# Side-chain swaps in a nanobody against Helicase BlpT

Target, Helicase BlpT: MEVKRKVISMEERDVIQEARTTITLLQTAFSKGFTSSPDALRFEENLDWILRVLSKAKRIDNRLLIELEKFYQTASLLIGLGGLALNEEAFQAWRAYDHWHYEVVKPQLQVYGPTVVL

Starting nanobody, numbered sequentially along the chain: DVQLVESGGGLVQPGGSLRLSCAASGFTISDAITGWFRQAPGKEREFIGAILPGGGETWYAYSEKGRFTISRDNSKNTLYLQMNSLRPEDTAVYYCAALYRDPVTGEVRRYWGQGTLVTVSS

The predicted pose of the binder on its target:
Amino acid sequence: MEVKRKVISMEERDVIQEARTTITLLQTAFSKGFTSSPDALRFEENLDWILRVLSKAKRIDNRLLIELEKFYQTASLLIGLGGLALNEEAFQAWRAYDHWHYEVVKPQLQVYGPTVVL
Amino acid sequence: DVQLVESGGGLVQPGGSLRLSCAASGFTISDAITGWFRQAPGKEREFIGAILPGGGETWYAYSEKGRFTISRDNSKNTLYLQMNSLRPEDTAVYYCAALYRDPVTGEVRRYWGQGTLVTVSS
């Protein structure tokens, strides 16, 4: 197996760092418009938790993928159904993560086993 | 054509129980985040809880007091809300909702039912 070029070398992508970067941008943007509503506090705790998980992760494995999926489903619930208000910057950061999660995490969960582990 | 249809609302006495149903069509309910909301007269719409895709972990609003239980029957493509120990302040129009990613377009959309009225009164 070979790296095809410098940009394509991201086939061996540091998925952990990509997740950390994207979620940190979301956290930073969210903090600018933060309120103390129960849903906002819950979302903040969720962000803190997943970033802590990512900081300790050594490799992409089934355990990490499950934690990312739990974060994704919970955030989707709060933002999409719970009515958590996001300013424009935070909303764009969320859309970027949603896209990344769908392209990177979802396909690997299908390979590594059932999501029902959650 | 995604559609959500609530049923099971009606008049019930304080202390009574009621089960609401939300029949989904146009998508597989276990592939979506689905949940319940209510809107009492003169109040803002209030989130009650939701059930996650796949394994069906449930999430309830922080203010929820444990009287309501959300469940899903995948074989009937239907979401349920079991309400116990009902009180007059539970009088509201109850809505189900879904957050679903269209597999063709990739777009995530929120869908609402039309609502079912629950009246808790002597």

All structures and binding outcomes described here were computed, not measured.

(1) The first variant combined G55L in the nanobody's CDR2 with R101Y in CDR3. Predicted affinity fell sharply, and the starting design remained the incumbent. R101 had formed a salt bridge with target D98, hydrogen-bonded to target Y72 and rested against target Y102, whereas G55 had only grazed target V116. The variant could not be placed reliably. Losing the charge pair was a plausible cause, although the two swaps were not separated.

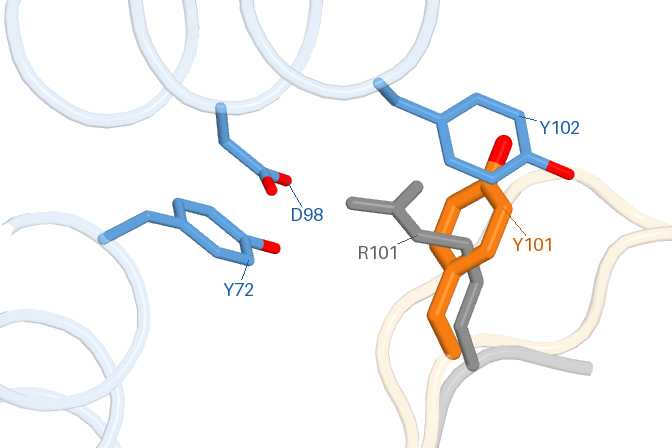
R101Y overlaid on the earlier pose, with the old side chain gray, the new one orange and target Y72, D98 and Y102 blue. Only one of the repeated predictions is pictured each time, with dashes for its possible hydrogen bonds; the discussion ignores those that don't recur across predictions.

(2) With W59L in CDR2, the modelled interaction became much weaker. The tryptophan had lain against target R42, T74 and L77, and no dependable pose emerged without it. Leucine, though hydrophobic, was probably too small to cover the same surface.

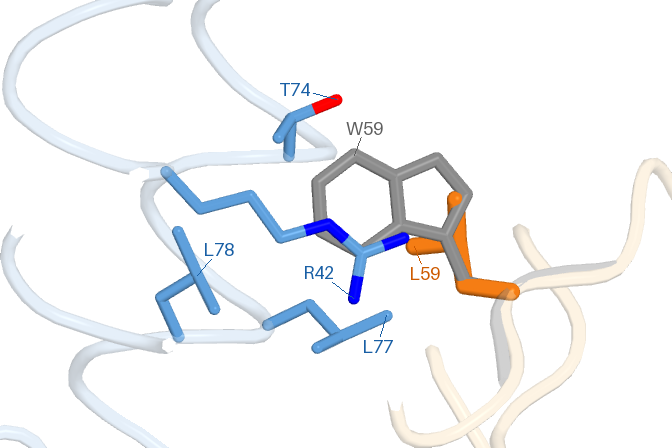
W59L overlaid on the earlier pose, beside target R42, T74, L77 and L78.

(3) W59D put aspartate at the same position and reduced predicted binding. The binding geometry was again uncertain. A possible charge pairing with target R42 apparently could not replace the broad indole ring.

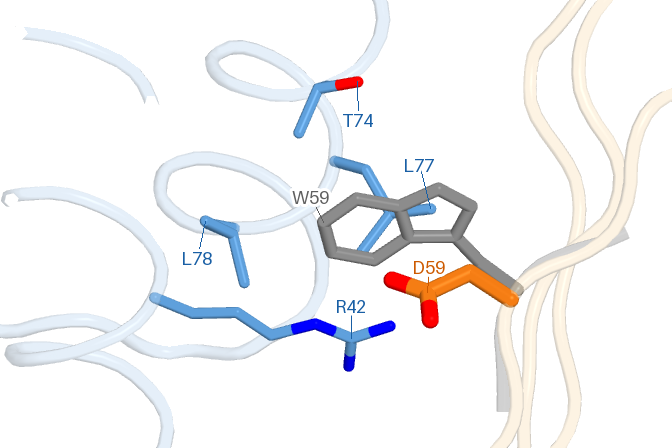
W59D overlaid on the earlier pose, with target R42, T74, L77 and L78.

(4) The CDR3 swap R110Q caused a large drop in predicted affinity. Arginine had hydrogen-bonded to the backbone of target G80 and leaned on target L81. The variant had no trustworthy pose, perhaps because glutamine, although also a hydrogen-bond donor, is shorter and uncharged.

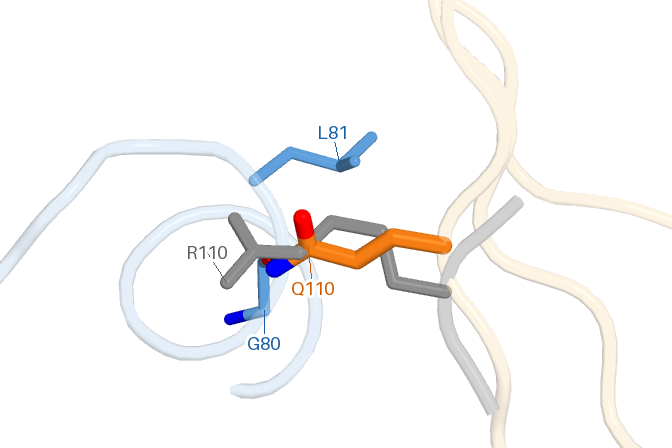
R110Q with target G80 and L81.

(5) R101L, in CDR3, greatly reduced predicted binding. Leucine could form neither the salt bridge to target D98 nor the hydrogen bond to target Y72, and the complex could not be modelled with confidence. This single swap implicated the arginine more directly than the first variant had.

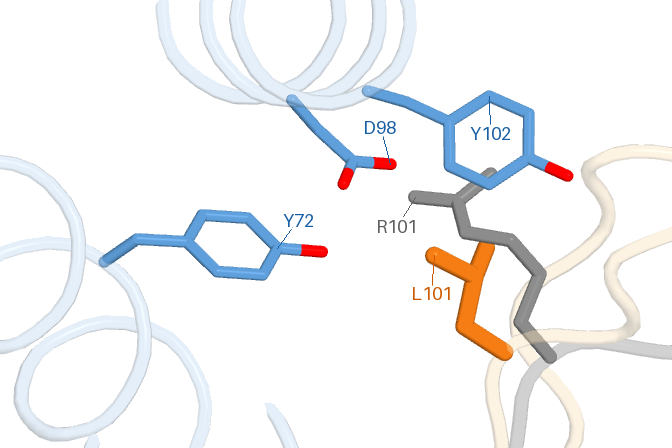
R101L overlaid on the earlier pose, near target Y72, D98 and Y102.

(6) After L52S in CDR2, predicted affinity fell steeply. Leucine had contacted target Q73 and L77, and the serine variant found no convincing placement. A small polar group presumably gave up that packing without supplying anything in return.

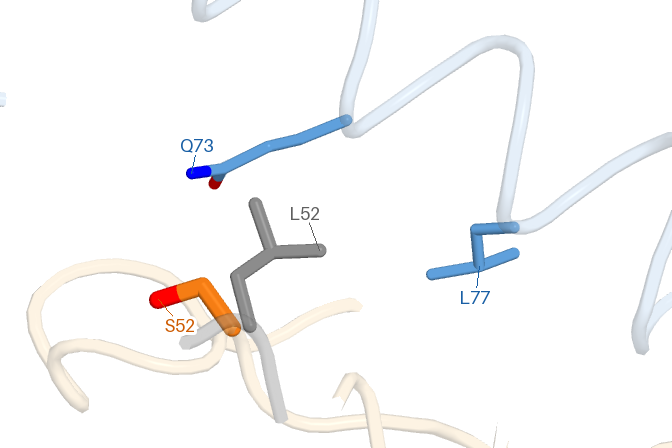
L52S overlaid on the earlier pose, next to target Q73 and L77.

(7) P53V, in CDR2, improved predicted binding, and this variant became the incumbent. Valine kept the packing against target Q73 and added a backbone hydrogen bond to it. Proline lacks an amide hydrogen and restricts the backbone, so replacing it plausibly allowed that bond. Binder I33 also reached target Q73, while binder A50 lost contact with target L77.

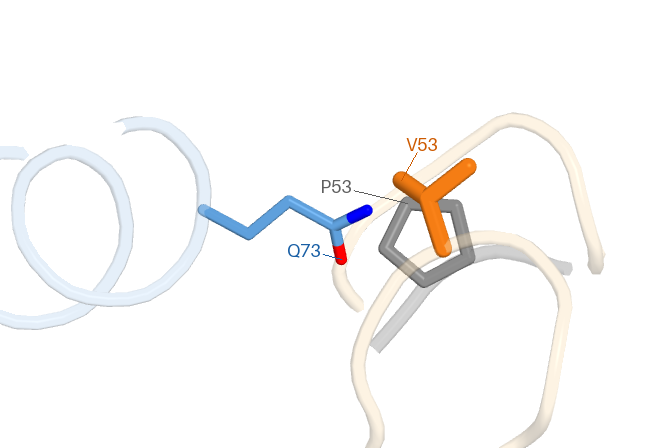
P53V with target Q73.

(8) T105S and R109L were made together in CDR3, and the modelled interaction got weaker. Neither position touched the target consistently before or after, but the pose moved. Gains included a salt bridge from binder E57 to target K70, while binder I33, L52 and V53 lost packing against target L81, L77 and Q73, respectively. The contacts did not reveal which swap was responsible.

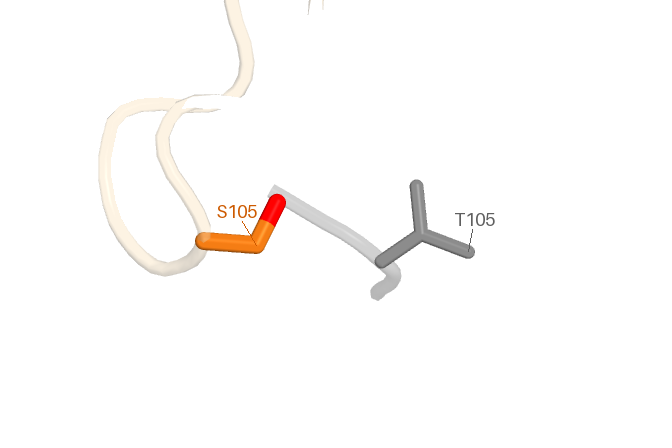
T105S, with the old binder overlaid on the new pose and no target residue near enough to draw.

(9) Pairing E57F in CDR2 with V108F in CDR3 raised predicted affinity, and both swaps were carried forward. E57 had rested on target L118, whereas F57 lay against target K70, whose long aliphatic stem can support a ring. F108 only skimmed target Y72, S76 and D98, much as valine had skimmed Y72 and D98. Other contacts were rearranged, with binder Y62 reaching target R42. This comparison could not divide the credit between the swaps.

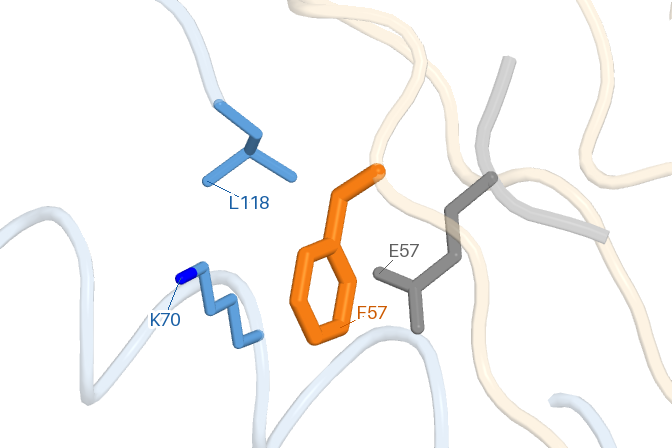
E57F with target K70 and L118.

(10) F108T, in CDR3, lowered predicted affinity. Threonine kept none of the ring's light contacts, and binder Y62 lost its packing against target R42 and E45 along with a hydrogen bond to E45. The phenylalanine may have helped to seat the nanobody in a way that its sparse contacts understated.

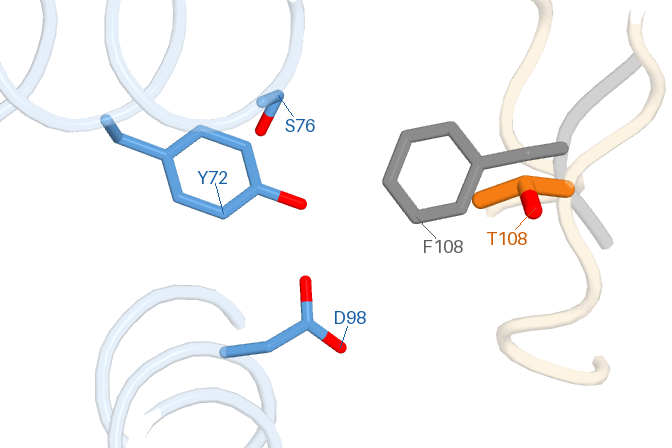
F108T near target Y72, S76 and D98.

(11) L52G removed a CDR2 side chain and made the modelled interaction much stronger, giving a new incumbent. Leucine had contacted target K70, Q73 and T74, whereas glycine merely brushed Q73. Binder I33, V53 and F57, however, gained packing against target S76, Q73 and E69, respectively, although binder F37 and W59 shed some contacts. Glycine may have let the loop settle closer to the helix. Serine had greatly reduced predicted binding here, so glycine's backbone freedom or the intervening swaps probably mattered beyond small size alone.

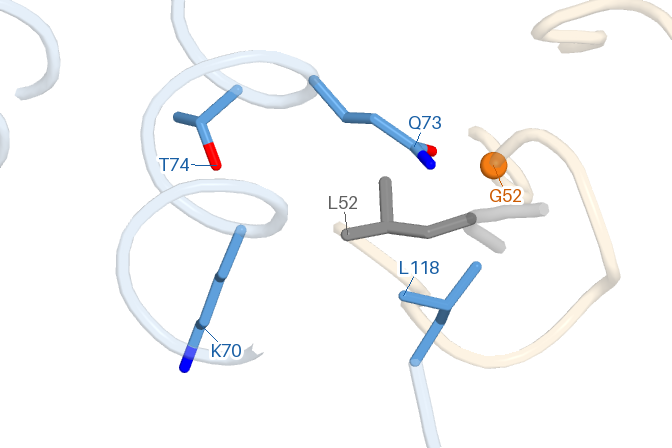
L52G with target K70, Q73, T74 and L118.

(12) G52D placed aspartate at that site, and predicted binding was severely reduced. Glycine had sat just within reach of target Q73, and the variant yielded no reliable pose. Aspartate may have crowded the loop or buried an unpaired charge.

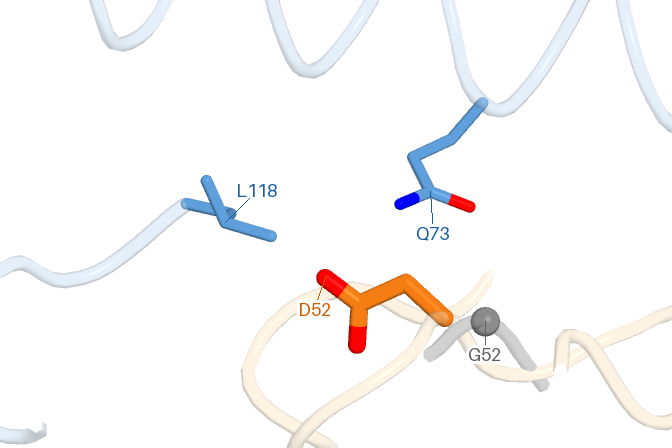
G52D beside target Q73 and L118.

(13) G56I, in CDR2, left predicted binding essentially unchanged, and the incumbent was kept. A glancing contact with target L118 gave way to packing against target V111, while binder Y62 lost contact with target L41. The added bulk seemed to be tolerated without net benefit.

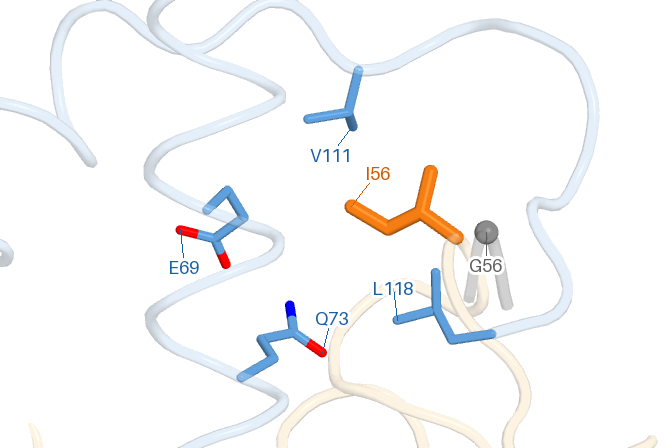
G56I with target E69, Q73, V111 and L118.

(14) The CDR1 swap I33F weakened the modelled interaction greatly. Isoleucine had fitted against target Q73, S76 and L77; phenylalanine retained Q73 and S76 but not L77. Binder V53 also lost packing against target Q73, and binder Y62 lost its contact with target L41 and its hydrogen bond to target E45. The larger ring probably disturbed the fit across the interface.

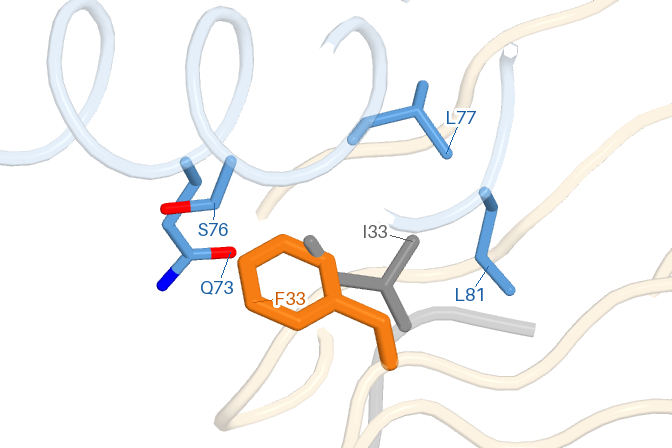
I33F among target Q73, S76, L77 and L81.

(15) F57E restored the starting residue in CDR2, and predicted affinity dropped sharply. The ring had spanned target E69, K70, Q73 and L118. Glutamate engaged only K70, albeit with a salt bridge, and binder V53 and Y62 each lost packing. Broad coverage appeared to be worth more here than a charge pair, and this single swap supported a contribution from F57 itself.

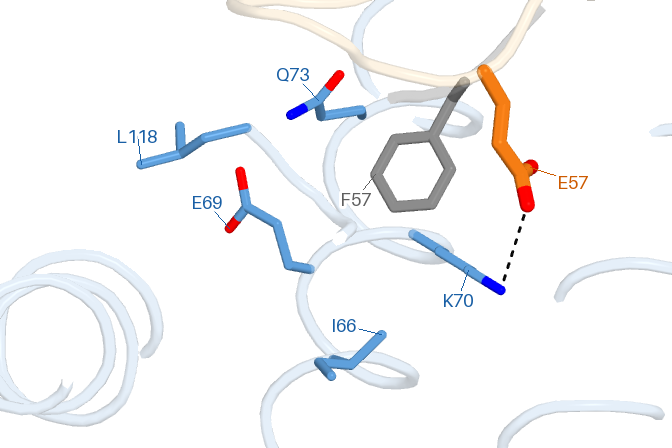
F57E with target I66, E69, K70, Q73 and L118.

(16) W59L in CDR2 was combined with L99Y in CDR3, and predicted binding was greatly reduced. W59 had covered target Q73, T74 and L77 and hydrogen-bonded to T74; leucine kept only the packing against T74. Y99 touched target S76, G80 and L81, as L99 had. Together with the second variant, this pointed to the loss of tryptophan, leaving the effect of L99Y unresolved.

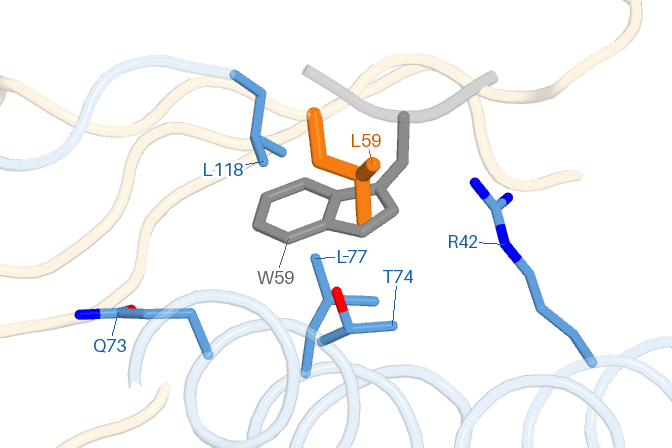
W59L with target R42, Q73, T74, L77 and L118.

The best design overall was variant 11, which carried L52G, P53V, E57F and V108F. Its predicted affinity was far above that of the starting nanobody, and its interface was modelled with confidence.

Final sequence: DVQLVESGGGLVQPGGSLRLSCAASGFTISDAITGWFRQAPGKEREFIGAIGVGGGFTWYAYSEKGRFTISRDNSKNTLYLQMNSLRPEDTAVYYCAALYRDPVTGEFRRYWGQGTLVTVSS

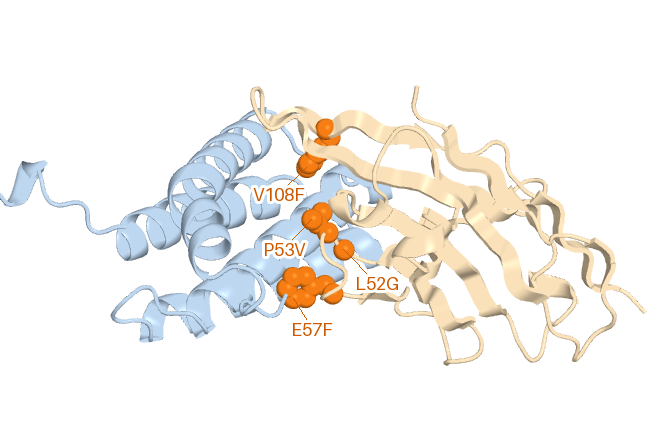
The whole final complex, with the target pale blue, the binder pale orange and side chains that differ from the start as orange spheres.

Against this target, the predictions favored hydrophobic coverage of the helical stretch from E69 to L81. On the binder, that meant large aromatics at F57 and W59, phenylalanine rather than threonine at 108, and a branched aliphatic side chain at I33. Binder F37, F47 and L99 added packing around target L77 and L81. CDR2 fared best with glycine at 52 and valine at 53, whose backbone bonded to target Q73.

Around that patch, the predictions favored arginine at binder position 101, facing target D98 and Y72, and at 110, reaching the backbone of target G80. Binder Y60 and Y62 supplied hydrogen bonds to target R42 and E45, though neither was varied. The models argued against replacing either arginine, shrinking W59, placing a ring at 33, putting serine or aspartate at 52, or trading the aromatic surface at 57 for a salt bridge.